The target is phosphotransferase system enzyme II, possibly a single domain of it.

Target sequence: MKWISTITQVGKKAVDNKDGMVILFGEGANKDLEDVSVIQKFSAETPVSDFVFKRGDTLTVDGQTYVANYVGPMVESNMKALGHATLFFNRPVPKAPLANAVYFDPDVSQPLPTFKVDDDIVYEHI

Starting nanobody, numbered sequentially along the chain: DVQLQESGGGLVQAGGSLRLSCAASGSVSDFALMGWWRQAPGKEREFVARINVLGGTILADSVKGRFTISIDSAENTLALQMNRLKPEDTAVYYCFALGVRLYWGQGTQVTVSS

Predicted starting complex, target first:
Amino acid sequence: MKWISTITQVGKKAVDNKDGMVILFGEGANKDLEDVSVIQKFSAETPVSDFVFKRGDTLTVDGQTYVANYVGPMVESNMKALGHATLFFNRPVPKAPLANAVYFDPDVSQPLPTFKVDDDIVYEHI
Amino acid sequence: DVQLQESGGGLVQAGGSLRLSCAASGSVSDFALMGWWRQAPGKEREFVARINVLGGTILADSVKGRFTISIDSAENTLALQMNRLKPEDTAVYYCFALGVRLYWGQGTQVTVSS
Repeated sequence: MKWISTITQVGKKAVDNKDGMVILFGEGANKDLEDVSVIQKFSAETPVSDFVFKRGDTLTVDGQTYVANYVGPMVESNMKALGHATLFFNRPVPKAPLANAVYFDPDVSQPLPTFKVDDDIVYEHI
Repeated sequence: DVQLQESGGGLVQAGGSLRLSCAASGSVSDFALMGWWRQAPGKEREFVARINVLGGTILADSVKGRFTISIDSAENTLALQMNRLKPEDTAVYYCFALGVRLYWGQGTQVTVSS
């Protein structure tokens, strides 16, 4: 199953590519945080209400596919309600992971993604 | 539910310093971000600084070189060191934390007299 969103806004304070941490929100979910977030809009053909994302699932953005090592227990509900998750790229899963975070494989040979307005984010549950 | 409590606001002369603190009822390591926003009279709320769970910091251009944001894990607090304060820094300063949702403190007044 796939869910496709389009990046509609990238906050000026949203991305620190050195850290590999990105905060996602849906449109209008929180105007106060837009400057610190990447804003996404799910395609009507893949409505977020059906969203499922588990360990081993993939996110494709910026021409790269990233495999989830850990998916926090609040990710599905926050994605459905707010389009919200915290993404960590190229980071090991910590001892106490965040409840609404996804940690992708710590593969230093894989570049950190760039987020650009009008690019797609593809979520795939297998 | 997470509660945030700011302290350290007050009145200071231009060129002076203040240190704001934000105590969290939950562990500071449970938040993706913590930070500070401010609202001056008659203006919209504006970003001041944030620190992420990895220790990465971002500051607004208007405060770079003057303000420092930090987390003290042992004290379980967020801090904002504000140096070389200007009258333009006068505002209510709000602590925020992003966990499973966004939490805000009640704000602390900072007044910088010329």

Every structure and every effect on binding described here comes from computation, not experiment.

Round 1. With N52R in place in CDR2, the binder is predicted to outbind the starting design. N52 hydrogen-bonds to target D19 and rests against target M21. Arginine keeps the M21 contact, forms a salt bridge with D19 and hydrogen-bonds to the target backbone at A14 and M21. Its length and positive charge probably suit this acidic spot with its accessible backbone. The N52R design becomes the current lead.

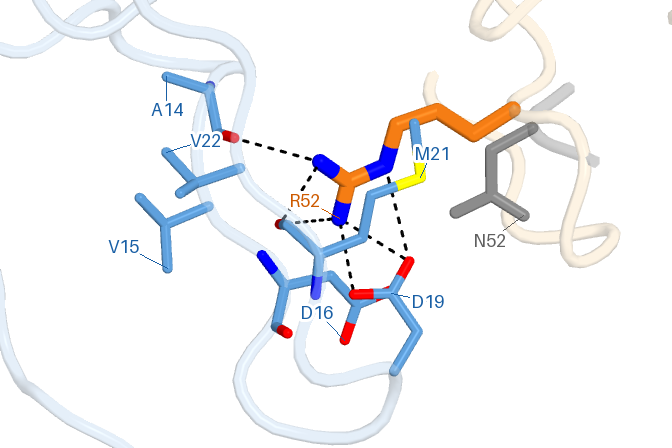
N52R near target A14, D16, D19 and M21, with the old side chain gray, the new one orange and target residues blue. Each close-up shows one of several predicted models, with close polar atoms joined by dashes; the discussion ignores those that don't recur across predictions.

Round 2. Against the current lead, S29M likely ties on binding. Serine and methionine at this CDR1 position both only graze target L98, so the added hydrophobic surface seems to go unused. S29 stays.

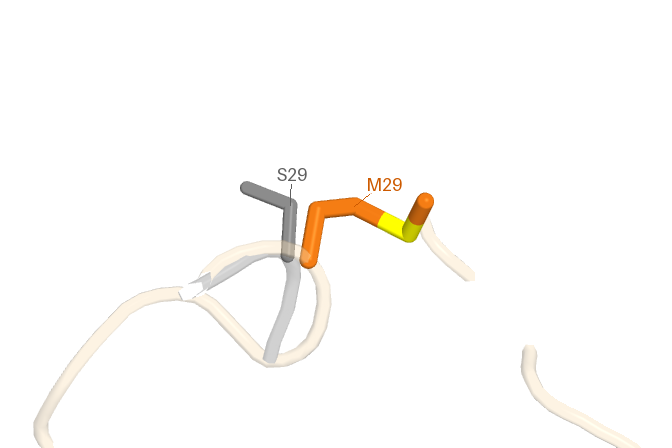
S29M, with no target residue close enough to be drawn.

Round 3. Once L98S is introduced in CDR3, the nanobody is expected to bind more weakly. The binder's leucine lies against target I23, F25 and H84, whereas serine just brushes H84. A small polar side chain probably leaves this largely hydrophobic patch uncovered, and the leucine is kept.

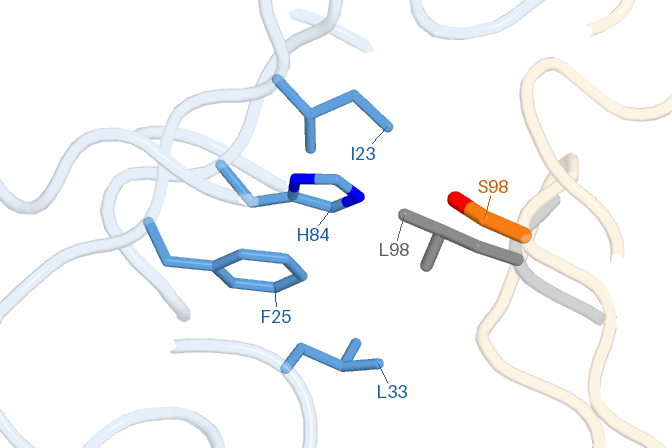
L98S with target I23, F25, L33 and H84.

Round 4. R50D on the target: probably a wash. In CDR2, R50 hydrogen-bonds to the backbone of target K13, while aspartate loses that bond and hardly reaches target V36. The contacts do not explain why this costs so little. R50 stays.

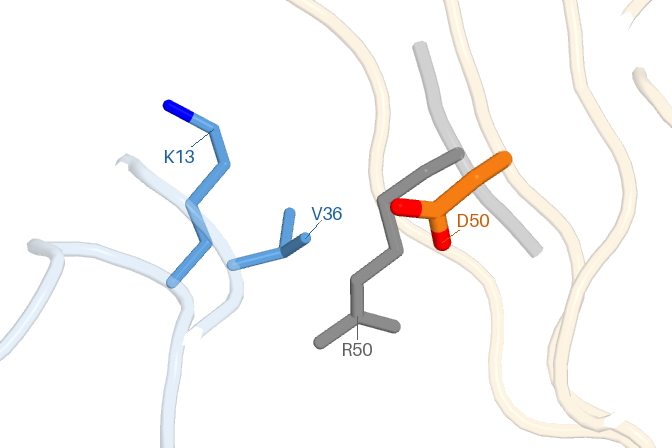
R50D with target K13 and V36.

Round 5. Within the binder, D30E does not appreciably alter predicted affinity. Either acid at this CDR1 position only skims target L98, so the extra length finds no new partner. The substitution is set aside.

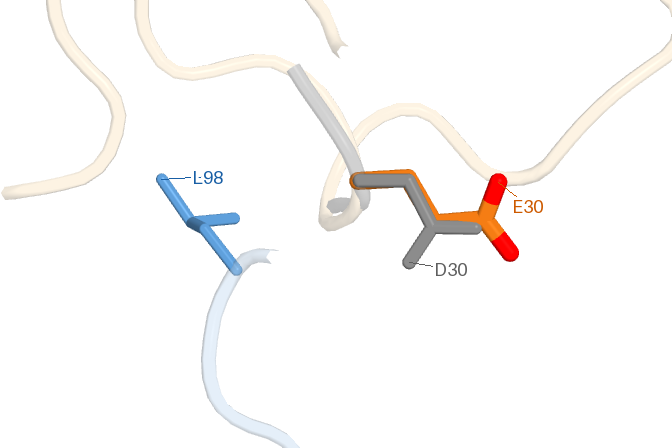
D30E beside target L98.

Round 6. With R52T in place, the modelled binder underperforms the current lead. Threonine hydrogen-bonds to target D19 and touches M21, much as the original asparagine does, but gives up the salt bridge and the bonds to the target backbone. This suggests that polarity alone cannot replace arginine's reach and charge. R52 stays.

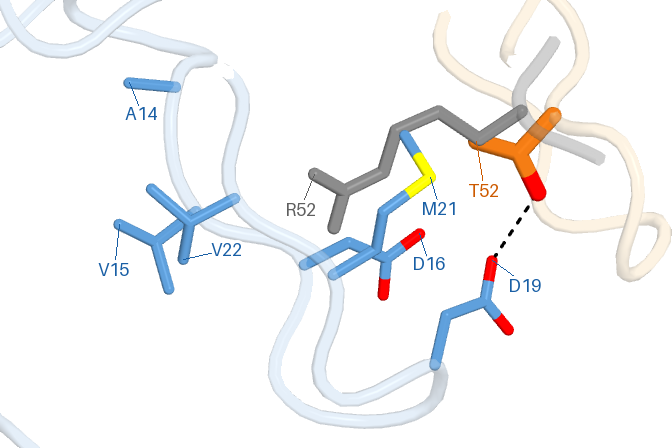
R52T with target A14, D16, D19 and M21.

Round 7. Against the current lead, A32L likely loses on binding, and by a wide margin. This CDR1 alanine sits against target T86. Leucine also reaches target M21, L98 and N100, but the backbone hydrogen bond from binder V100 to target N78 disappears. The bulk may be pushing the neighboring CDR3 out of position, despite the added contacts. A32 stays.

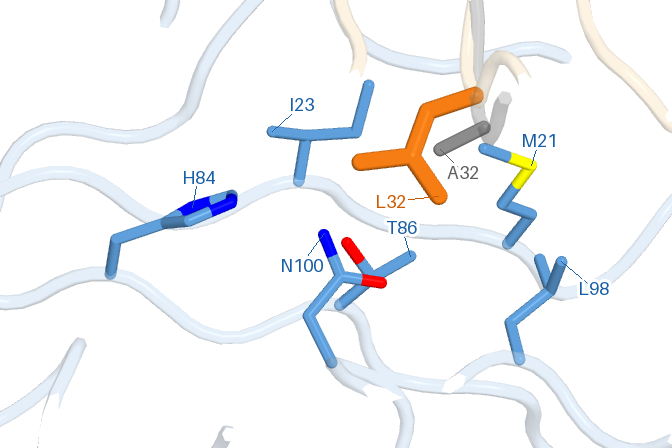
A32L among target M21, I23, H84, T86, L98 and N100.

Round 8. Once D30S is introduced, the nanobody is predicted to bind neither more tightly nor more weakly. Serine grazes target L98 just as aspartate does, so the charge here seems dispensable. The current lead is unchanged.

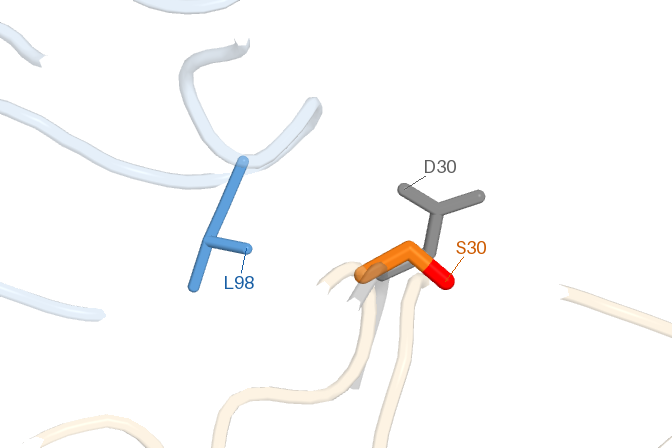
D30S beside target L98.

Round 9. A32S, I58L and L98Y together on the target: probably a severe impairment. In the current lead, these positions meet target T86, K13 and the I23/F25/H84 patch, respectively. The variant cannot be placed on the target with confidence, so its contacts are unknown. Tyrosine might crowd the patch, but no single substitution can be blamed, and none is kept.

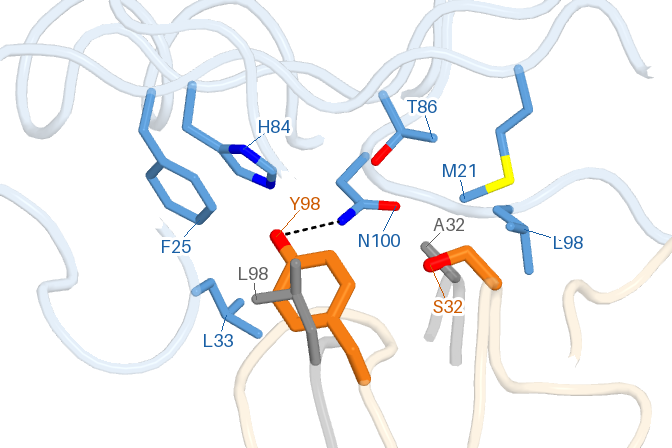
L98Y and A32S with target M21, F25, L33, H84 and T86.

Round 10. Within the binder, R52W decreases computed affinity. Tryptophan lies against target M21 and I23 but loses the D19 salt bridge and the hydrogen bonds to the target backbone. Size and hydrophobic contact apparently cannot make up for arginine's polar interactions, and R52 is retained.

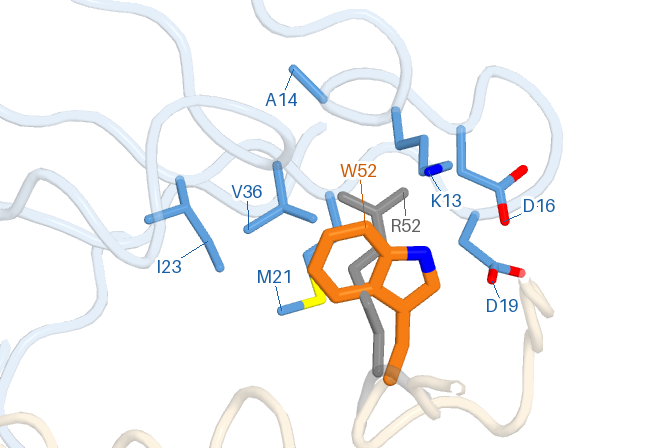
R52W with target A14, D16, D19, M21 and I23.

Round 11. With V100L in place in CDR3, the binder is expected to match the current lead. Both residues contact target M74 and hydrogen-bond through their backbone to target N78. Leucine also reaches target N100, to no evident benefit, so valine stays.

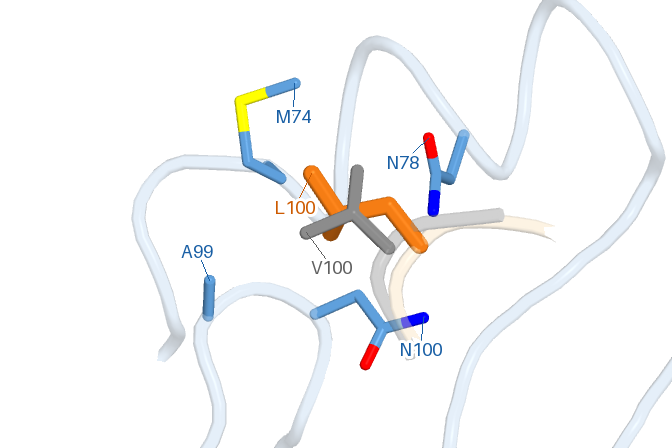
V100L with target M74, N78, A99 and N100.

Round 12. Against the current lead, the combination of F31N, R52F and I58L likely loses heavily on binding. CDR1 position 31 still only grazes target L98, and CDR2 position 58 still meets target K13. F52 keeps the contact with target M21 but none of arginine's polar bonds. Rounds 6 and 10 make that loss a plausible contributor, though it is not isolated here. All are dropped.

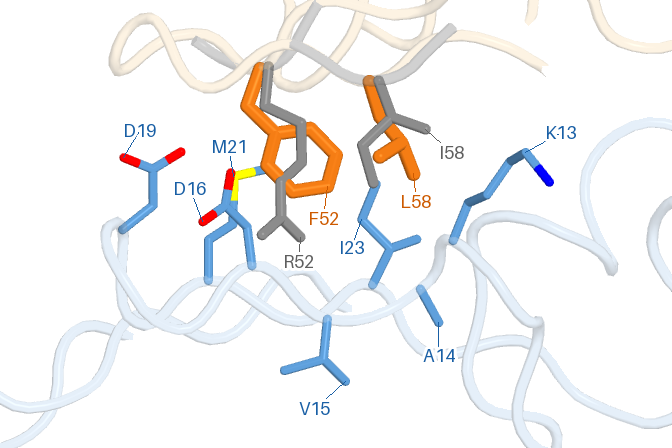
R52F and I58L with target K13, A14, D16, D19 and M21.

Round 13. Once F31M, L98Q and L102N are introduced, the nanobody becomes a weaker binder in the model. Position 31 remains marginal. In CDR3, Q98 keeps target I23 and H84 but loses F25, and N102 gives up leucine's packing against target N30 and L33 for glancing contacts. Polar amides probably cover this hydrophobic surface poorly, although the effects cannot be separated. The current lead stands.

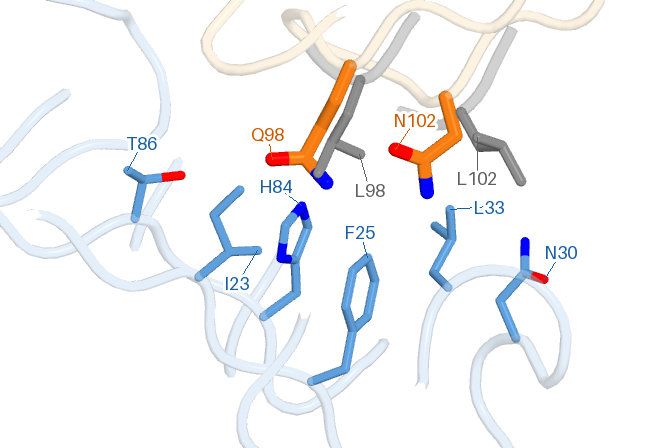
L98Q and L102N with target I23, F25, N30, L33 and H84.

Round 14. D30G, L54V and V100D on the target: probable impairment. Position 30 remains peripheral, and V54 in CDR2 keeps leucine's partners, target D19, M21, F88 and R91. D100 loses both the packing on target M74 and the backbone bond to N78. A charge may be unwelcome beside that methionine, but the other substitutions could contribute too. None carries forward.

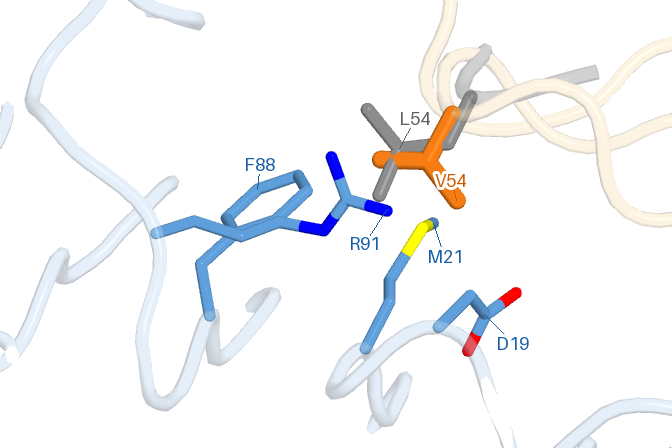
L54V with target D19, M21, F88 and R91.

Round 15. Within the binder, F96I increases predicted affinity. Phenylalanine, at the base of CDR3, presses on target L33, which isoleucine scarcely touches. Framework W37 now packs against that leucine and hydrogen-bonds to the backbone of target D32. The smaller residue may let the framework settle closer, though L98S produces the same W37 contacts and fares worse, so they are no guarantee. F96I joins N52R in the current lead.

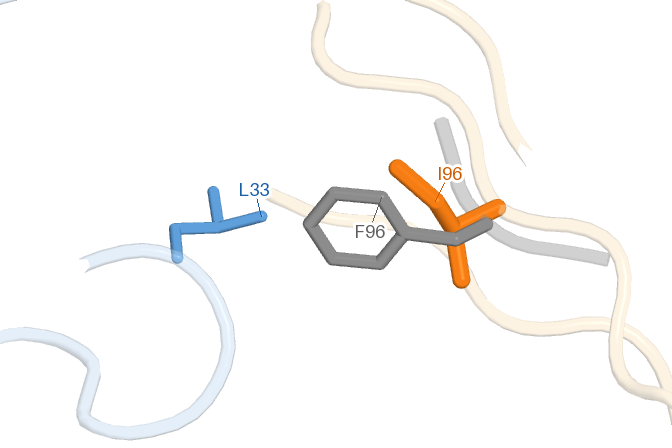
F96I beside target L33.

Round 16. With V100Y in place, the modelled binder matches the current lead. Like leucine earlier, tyrosine preserves the contact with target M74 and the backbone bond to N78 while reaching target N100. Framework E44 also gains a salt bridge to target K31, without a clear payoff. Position 100 seems to accept hydrophobic residues of varied size, and valine stays.

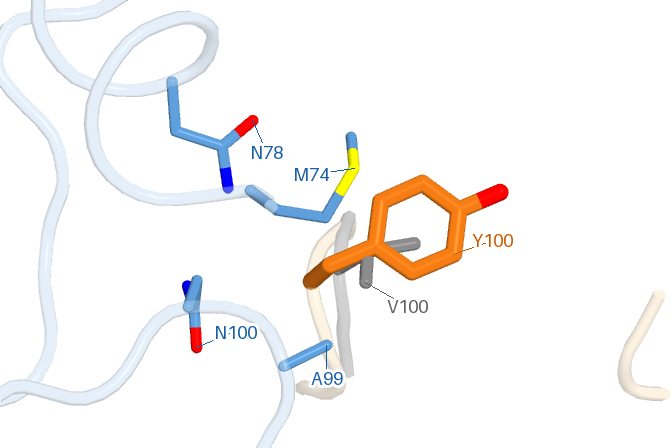
V100Y with target M74, N78, A99 and N100.

Round 17. Against the current lead, the combination of L33M, G56S and I58A likely wins on binding. In CDR1, M33 keeps leucine's contacts with target I23 and V36. In CDR2, G56 barely reaches target D16, whereas serine hydrogen-bonds to both D16 and D19. A58 still meets target K13, and the backbone of neighboring binder L59 gains a hydrogen bond to that lysine. A hydroxyl suits the acidic loop, and alanine may allow a closer approach, but the credit belongs to the set. All three carry forward.

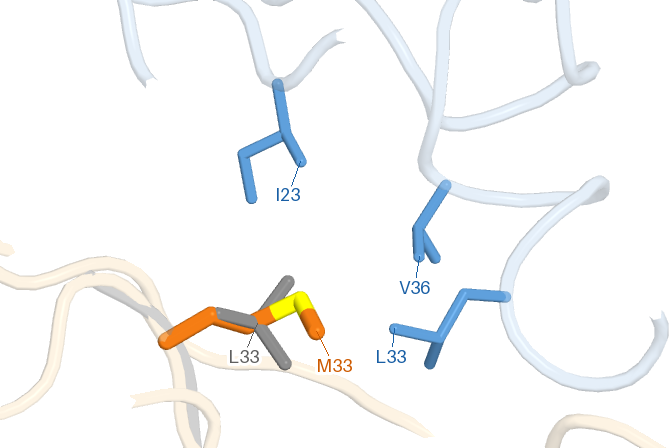
L33M with target I23, L33 and V36.

The best design overall carries L33M, N52R, G56S, I58A and F96I. It has a confidently modelled interface and is predicted to bind far better than the start.

Final sequence: DVQLQESGGGLVQAGGSLRLSCAASGSVSDFAMMGWWRQAPGKEREFVARIRVLGSTALADSVKGRFTISIDSAENTLALQMNRLKPEDTAVYYCIALGVRLYWGQGTQVTVSS

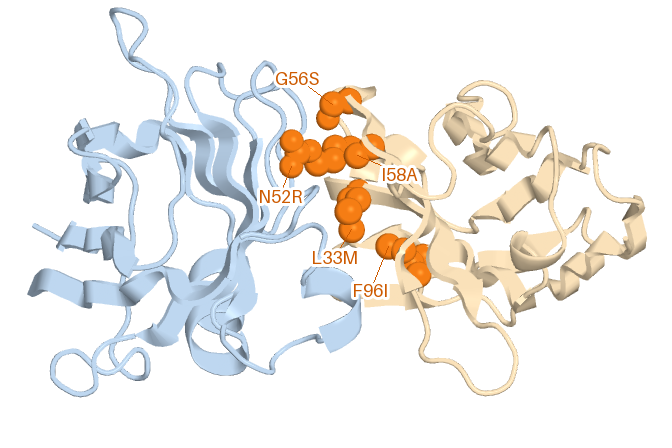
The final complex, with the target pale blue, the binder pale orange and side chains that differ from the start as orange spheres.

Against this target, the predictions favor a CDR2 that offers positive charge and hydrogen-bond donors to the acidic loop bearing D16 and D19. Arginine at binder position 52 has the clearest support, and serine at 56 fits the same pattern, though it is tested only in combination.

The target's nonpolar surface favors hydrophobic partners: binder L98 on target I23, F25, L33 and H84, binder V53 and L54 on target M21 and F88, and binder M33 and L102 on target V36 and L33, respectively. At binder position 100, valine, leucine and tyrosine all serve beside target M74. Alanine is preferred to leucine at binder position 32, and isoleucine to phenylalanine at 96. The framework completes the modelled interface, with W37, R45 and W104 meeting target D32, and F47 and D61 meeting target K13.

The predictions argue against bulk at binder position 32, short polar or aromatic replacements for R52, and a small polar residue at 98. With less certainty, they also disfavor amides at 98 and 102 and an acid at 100. Binder positions 29 and 30 hardly engage the target and offer no predicted gain from the single substitutions tried.